# Fitting an antibody Fv to the DNA translocase FtsK

This site on the DNA translocase FtsK from Sphingobium poses a mixed chemical problem. Its helices set hydrophobic side chains among charged ones, and a neighboring loop exposes backbone, so a binder must cover greasy surface while satisfying polar groups. Nothing here was synthesized or tested; structures and binding effects alike were predicted.

Target sequence: MYEGHDGRPEPSRPAPAPTADDAERFTAALSLVVDHQNASTSWLQRQMRIGYNSAQRLIEELERKGVVGPPNHIGKRDVLISAGGQPAIAIATA

Starting Fv: VH: QVQLQQSGADLVRPGASVKLSCTASGFTLSNFFIHWVKQRPEQGLEWIGRIDPKSDYTKYAPKFQDKATLTADTSSNTAYLQLSSLTSEDTAVYYCGRGVLMISWGQGTTLTVSS VL: DIVMTQSQKLMSTSVGDRVSITCKASQIINNSLAWYQQKPGQSPKPLIYLATSRNTGVPDRFTGSGSGTDFTLTINNVQSDDLADYFCLQSHSEPFTFGAGTKLELK

Structure prediction before any mutation:
Amino acid sequence: MYEGHDGRPEPSRPAPAPTADDAERFTAALSLVVDHQNASTSWLQRQMRIGYNSAQRLIEELERKGVVGPPNHIGKRDVLISAGGQPAIAIATA
Amino acid sequence: QVQLQQSGADLVRPGASVKLSCTASGFTLSNFFIHWVKQRPEQGLEWIGRIDPKSDYTKYAPKFQDKATLTADTSSNTAYLQLSSLTSEDTAVYYCGRGVLMISWGQGTTLTVSS
Amino acid sequence: DIVMTQSQKLMSTSVGDRVSITCKASQIINNSLAWYQQKPGQSPKPLIYLATSRNTGVPDRFTGSGSGTDFTLTINNVQSDDLADYFCLQSHSEPFTFGAGTKLELK
């Protein structure tokens, strides 16, 4: 019987070693985030058709590698790697 | 598994045009920029340009602005590089790559321009 | 355009040695640098992205280091299978530009 606490509903076990599929997911996530200059977890989830928790783990790994910044006070993250060209700059509204 | 499958080797005459293809499998082409690279033994690797297949927006290196045309067909999951007014200088291996970091490359297409 | 300079065109080494291949950018590119290995008749094989991150399947004897303008690919315990051309790519600004390459050969 797993504990009903929200933290861990199933027994803890070591994460599996990264596979080729895991590496592909990460490189796809990296390319998507940088190409589109979008670090939103929900956006990434929709682009990759994966679960929210999986998308969140990818975003956190991108942060560890310096691709995206930490979440600000509203949970948004900057993309720290340019797309190789001048991104469209959002015009601030008055 | 992610693959970029490029069209086979081609032998063409000077002055002609050629259209090289790069077909994605294991991912949706329109989600990623597709980059094209030219390789010659003595001149090394040169970036030709890239396309956003979703919007058809393209960027080219200045050297290729009048030589190359990048297109994409999202229904066939295929990107294309068209080269015009071929000369012997266009004899090269051409690669496609996925995403700005170019971690995934196609196998290359050898183009030979010969009389 | 950002010029990527690999000052060594050819390096001779022995199995078991440590080799360092350098790449210098003409302006700051932060960590937007990749290293590739290419053997004759083959497409480029990605080794390192983001200056230091090893691609899947690349042995840990390959190490990328540096940031800004000065970058190094280090091969520890060189193997005969490491005979190849090695080149860098900057993806900071379009047009993307490559180093001219460093050929690694065994003595």

Numbering is sequential along each chain, not by an antibody scheme. Binder residues are marked heavy or light, and the incumbent is the best design so far.

1. Heavy phenylalanine 33 to tryptophan (CDR-H1) came with light serine 91 to aspartate (CDR-L3). The variant was predicted to perform far worse than the incumbent. Heavy Phe33 had packed against target Asp35 and formed a backbone hydrogen bond with it, while light Ser91 had no lasting contact. No reliable binding geometry emerged, leaving the cause unresolved, and the starting design stayed.

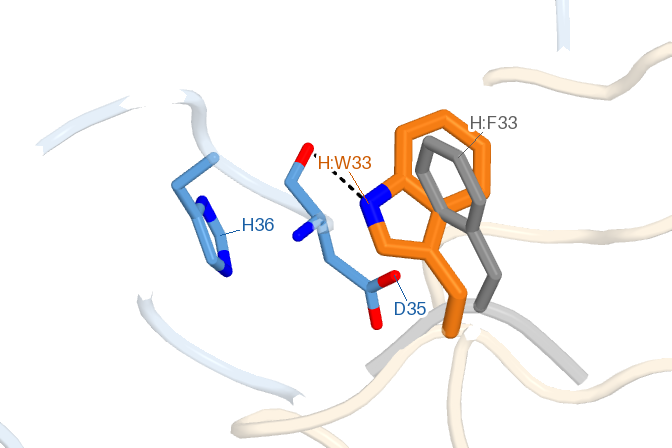
Heavy phenylalanine 33 to tryptophan near target Asp35 and His36, with the old side chain gray, the new one orange and target residues blue. Only one of the repeated predictions is pictured each time, with dashes for its possible hydrogen bonds; the text goes by what most predictions agree on, which may be fewer bonds.

2. The replacement was heavy asparagine 31 to leucine (CDR-H1). All told, the variant was modelled to bind far more strongly, and it became the incumbent. Leucine kept the backbone hydrogen bond to target His36 but lost asparagine's packing against target Leu32, so the contacts did not explain the gain.

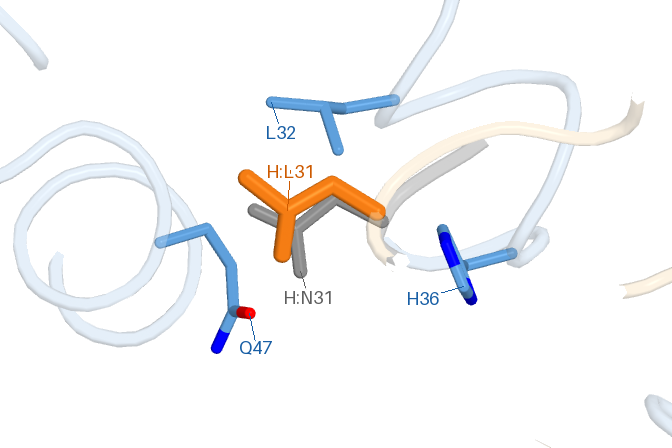
Heavy asparagine 31 to leucine near target Leu32, His36 and Gln47.

3. Under heavy phenylalanine 32 to histidine (CDR-H1), predicted binding was worse, and the incumbent stood. Phenylalanine had rested on target Ala28, Ser31 and Leu32. Histidine traded the Ser31 packing for a hydrogen bond, but its polar ring probably suited this largely nonpolar patch less well.

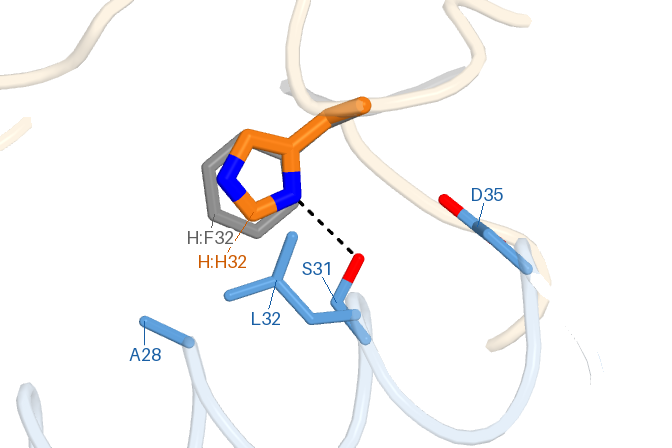
Heavy phenylalanine 32 to histidine beside target Ala28, Ser31 and Leu32.

4. The heavy valine 100 to isoleucine variant (CDR-H3) lost predicted affinity and was dropped. Both residues lay against target Val34 and Ala83 and made a backbone hydrogen bond to target Asp35. The extra carbon found no new partner and may have crowded the site.

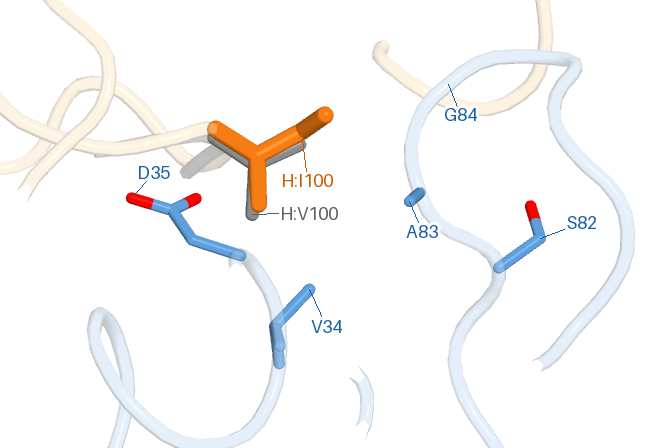
Heavy valine 100 to isoleucine near target Val34, Asp35 and Ala83.

5. This trial combined heavy phenylalanine 33 to alanine, light serine 53 to glutamate (CDR-L2) and light phenylalanine 96 to tyrosine (CDR-L3). In the model it performed worse than the incumbent, which remained. Alanine kept the backbone bond to target Asp35 without the packing. Glutamate replaced a hydrogen bond to target Lys65 with packing and a salt bridge, while tyrosine only grazed target Ala83 and Gly84, loosening the Gly84 contact. The lost packing may have outweighed the new charge pair.

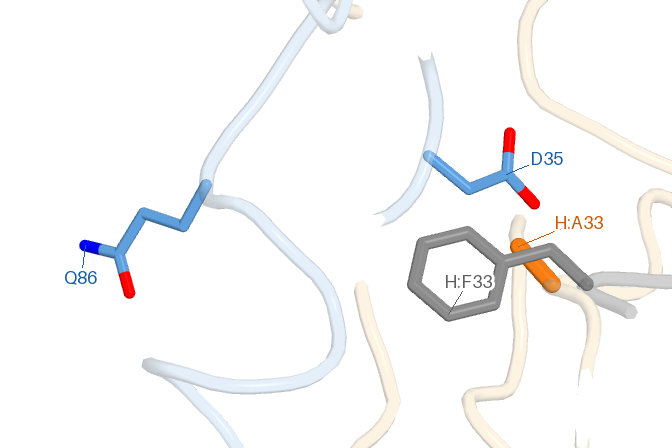
Heavy phenylalanine 33 to alanine near target Asp35 and Gln86.

6. The heavy phenylalanine 32 to leucine variant was expected to bind more weakly and was set aside. Leucine still met target Ser31 and Leu32 but missed Ala28, and heavy Val2 lost contact with target Glu24. Together with the histidine result, this suggested a need for both breadth and hydrophobicity.

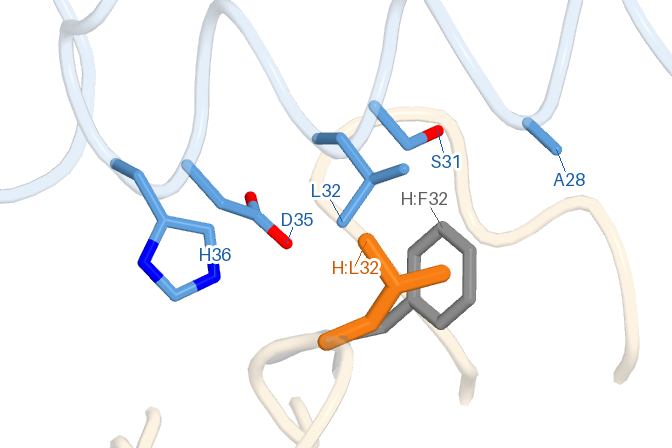
Heavy phenylalanine 32 to leucine beside target Ala28, Ser31 and Leu32.

7. Under heavy isoleucine 103 to leucine (CDR-H3), computed binding was essentially unaffected. Either isomer leaned on target Thr27, so branching seemed to matter little. The incumbent kept isoleucine.

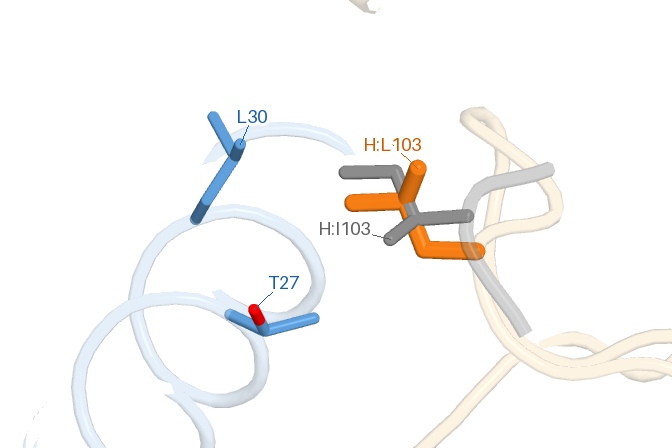
Heavy isoleucine 103 to leucine near target Thr27 and Leu30.

8. Heavy phenylalanine 33 to alanine was joined by light serine 32 to alanine (CDR-L1) and light leucine 50 to asparagine (CDR-L2). The variant roughly kept its predicted affinity and was not adopted. Heavy Ala33 retained only the backbone bond to target Asp35. Light Ala32 lost a faint contact with target Ile81, against which light Asn50 still packed. Elsewhere, new packing on target Leu30, Val34 and Ile81 perhaps offset lost CDR-L3 hydrogen bonds to target Ser82 and Gly84.

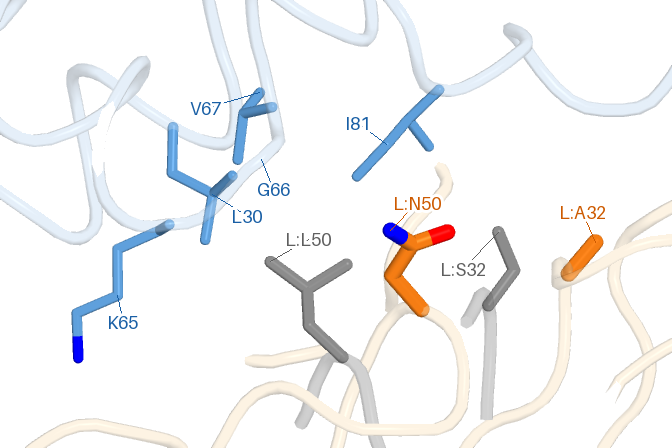
Light leucine 50 to asparagine and light serine 32 to alanine near target Leu30, Val67 and Ile81.

9. Heavy phenylalanine 32 to lysine came with heavy glycine 99 to glutamate and heavy valine 100 to threonine, the latter two in CDR-H3. The variant was predicted to perform far worse than the incumbent and was discarded. It could not be placed reliably on the target. Charged or polar groups had replaced two hydrophobic contact residues and a glycine that skimmed target Ser31 and Asp35, and any of them could have been responsible.

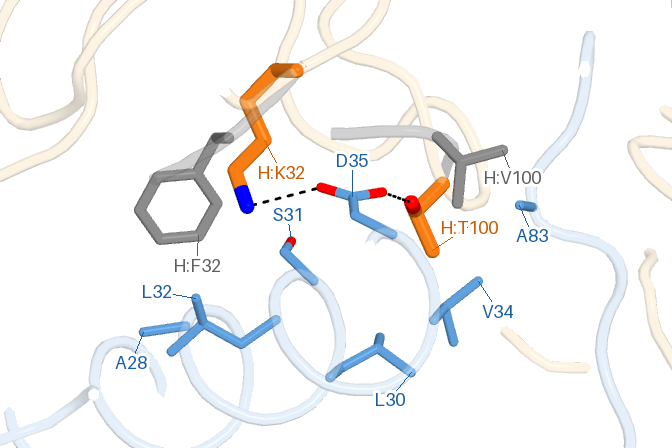
Heavy valine 100 to threonine and heavy phenylalanine 32 to lysine near target Ala28, Leu32, Val34 and Asp35.

10. Heavy arginine 50 to glutamate and heavy tyrosine 57 to asparagine (both CDR-H2) accompanied light leucine 50 to phenylalanine. All told, the variant was computed to bind far more weakly, so the incumbent held. Light Phe50 extended leucine's contact with target Ile81 to Leu30 and Val67. Glutamate lost arginine's marginal contacts with target Gly85 and Gln86, and heavy position 57 had no steady partner either way. Packing on target Ala83 and a backbone bond to target Gly84 also disappeared, suggesting a poorer fit to that loop.

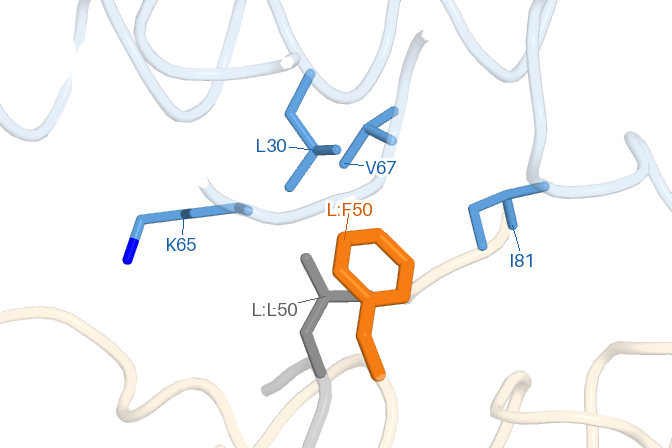
Light leucine 50 to phenylalanine beside target Leu30, Val67 and Ile81.

11. Under heavy aspartate 52 to leucine, heavy serine 55 to arginine (both CDR-H2) and light serine 91 to threonine, predicted binding was better, giving a new incumbent. Both heavy positions, previously unengaged, now packed against target His36, and arginine also hydrogen-bonded to it. Light Thr91, like serine, only brushed target Ser82 and Gly84. Heavy Arg50 gained a hydrogen bond to the target Ala83 backbone, and heavy Lys54 one to target Gln47. Surrounding the histidine plausibly helped, although no replacement was tested alone.

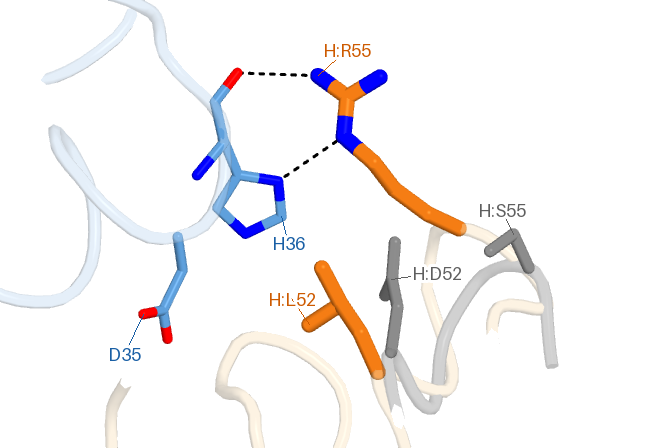
Heavy serine 55 to arginine and heavy aspartate 52 to leucine near target Asp35 and His36.

12. Heavy valine 100 to alanine was paired with the reversion of light threonine 91 to serine. The variant gained predicted affinity and became the incumbent. Alanine kept the backbone bond to target Asp35 and the packing on target Ala83 but released Val34. Light Ser91 added target Ala83 to its faint contacts, and heavy Lys54 lost its bond to target Gln47. A preference for a small residue at heavy 100 would fit the isoleucine result, but the reversion may have contributed.

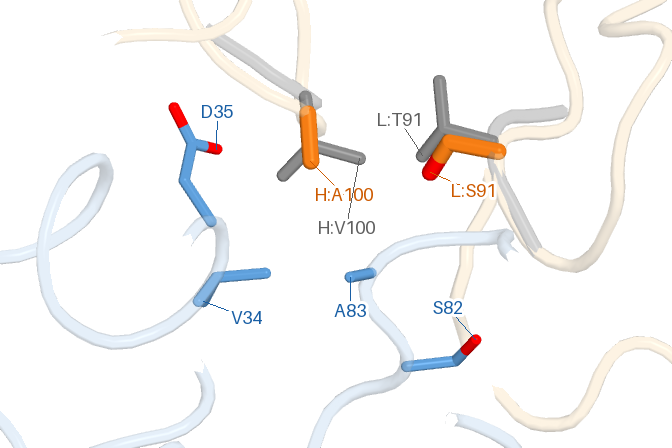
Heavy valine 100 to alanine and light threonine 91 to serine near target Val34, Asp35, Ser82 and Ala83.

13. The heavy arginine 98 to histidine variant (CDR-H3) was modelled to perform far worse than the incumbent and was rejected. Arginine had formed a salt bridge with target Glu24, whereas the shorter, mostly neutral histidine found no stable partner. Other contacts shifted in both directions, but the missing charge pair was the likeliest cause.

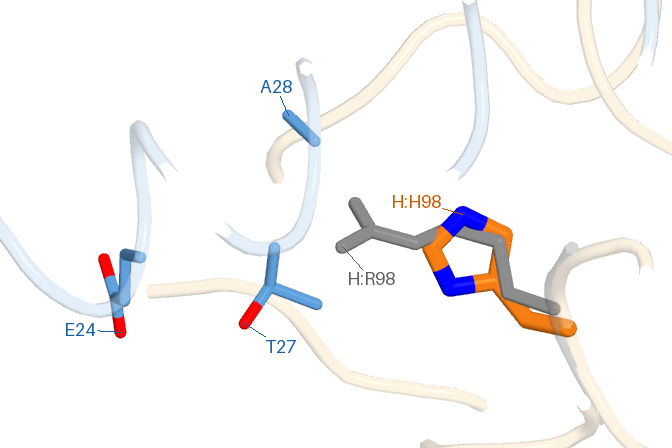
Heavy arginine 98 to histidine near target Glu24, Thr27 and Ala28.

14. The light leucine 50 to proline variant was predicted to bind more weakly, so leucine stayed. Proline preserved the contact with target Ile81 and added Val67. Among other shifts, heavy Ala100 left target Ala83 and heavy Leu101 left target Leu30. The rigid proline may have altered how the Fv was seated.

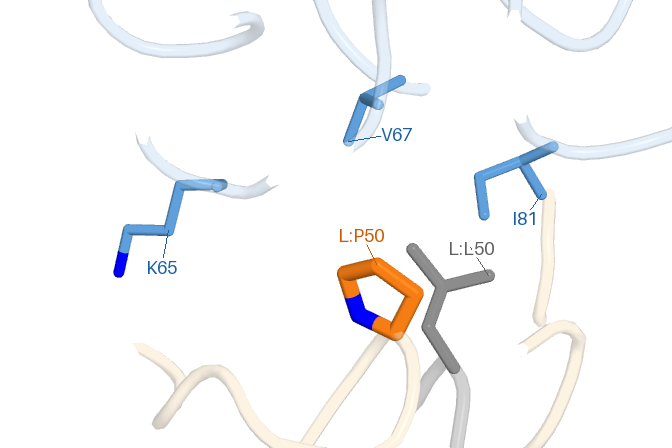
Light leucine 50 to proline beside target Lys65, Val67 and Ile81.

15. Under heavy arginine 50 to histidine, heavy arginine 55 to leucine and light tyrosine 49 to threonine (framework), computed binding was far worse, and none was retained. The arginines' hydrogen bonds to target Ala83 and His36 vanished, though leucine still lay against His36. Threonine lost tyrosine's packing on target Leu30. Each replacement removed an interaction, so the cost may have been shared.

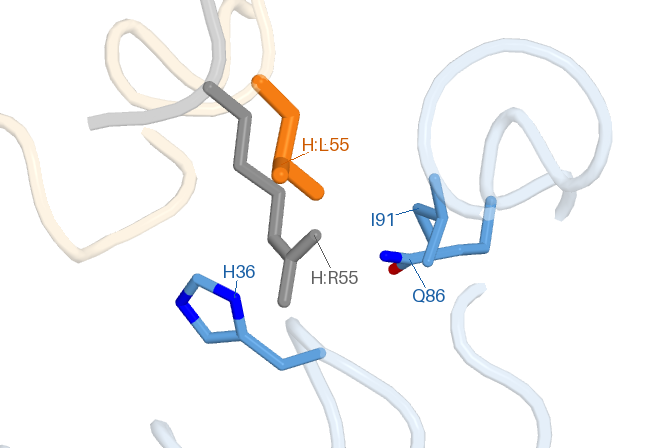
Heavy arginine 55 to leucine near target His36, Gln86 and Ile91.

16. Heavy glycine 99 to alanine came with light tyrosine 49 to phenylalanine. The variant lost much predicted affinity, leaving the incumbent in place. Phenylalanine covered target Leu30 as tyrosine had. Alanine pressed on target Ser31, which glycine had only skimmed, and heavy Ala100 lost target Ala83. The added methyl may have displaced CDR-H3, though the missing hydroxyl could also have mattered.

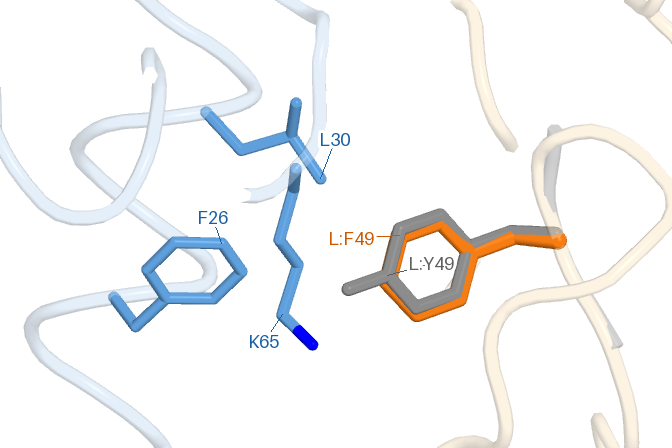
Light tyrosine 49 to phenylalanine near target Phe26, Leu30 and Lys65.

The best design came from trial 12 and differed from the start by heavy Leu31, Leu52, Arg55 and Ala100. It was predicted to bind far better than the starting Fv, with a confidently modelled interface.

Final Fv: VH: QVQLQQSGADLVRPGASVKLSCTASGFTLSLFFIHWVKQRPEQGLEWIGRILPKRDYTKYAPKFQDKATLTADTSSNTAYLQLSSLTSEDTAVYYCGRGALMISWGQGTTLTVSS VL: DIVMTQSQKLMSTSVGDRVSITCKASQIINNSLAWYQQKPGQSPKPLIYLATSRNTGVPDRFTGSGSGTDFTLTINNVQSDDLADYFCLQSHSEPFTFGAGTKLELK

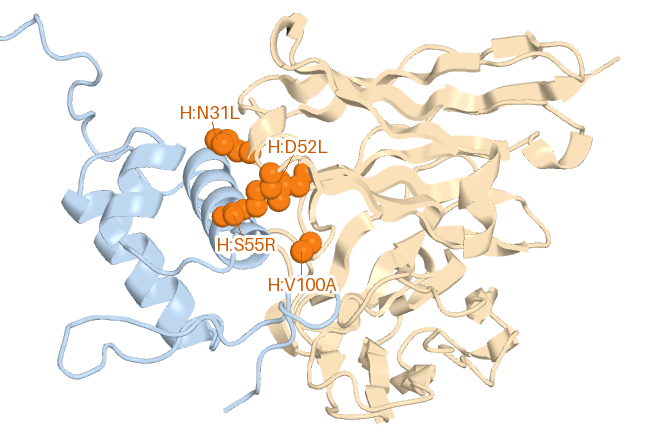
The whole final complex, with the target pale blue, the binder pale orange and side chains that differ from the start as orange spheres.

Along the target's helices, the predictions favored arginine at heavy 98 to pair with target Glu24, phenylalanine at heavy 32 to cover target Ala28, Ser31 and Leu32, and leucine at heavy 31. Heavy 103 accepted isoleucine or leucine against target Thr27. On the less direct evidence of combined replacements, they favored heavy Leu52 and Arg55 around target His36, small residues at heavy 99 and 100, and light Tyr49 on target Leu30. The preferred design also held the target loop from Ile81 to Gly84 through heavy Arg50, light Leu50 and CDR-L3.

The predictions argued against a smaller or polar residue at heavy 32, losing the long cation at heavy 98, extra bulk at heavy 99 or 100, and proline at light 50. An added hydrogen bond or salt bridge did not ensure better predicted binding when existing packing was given up.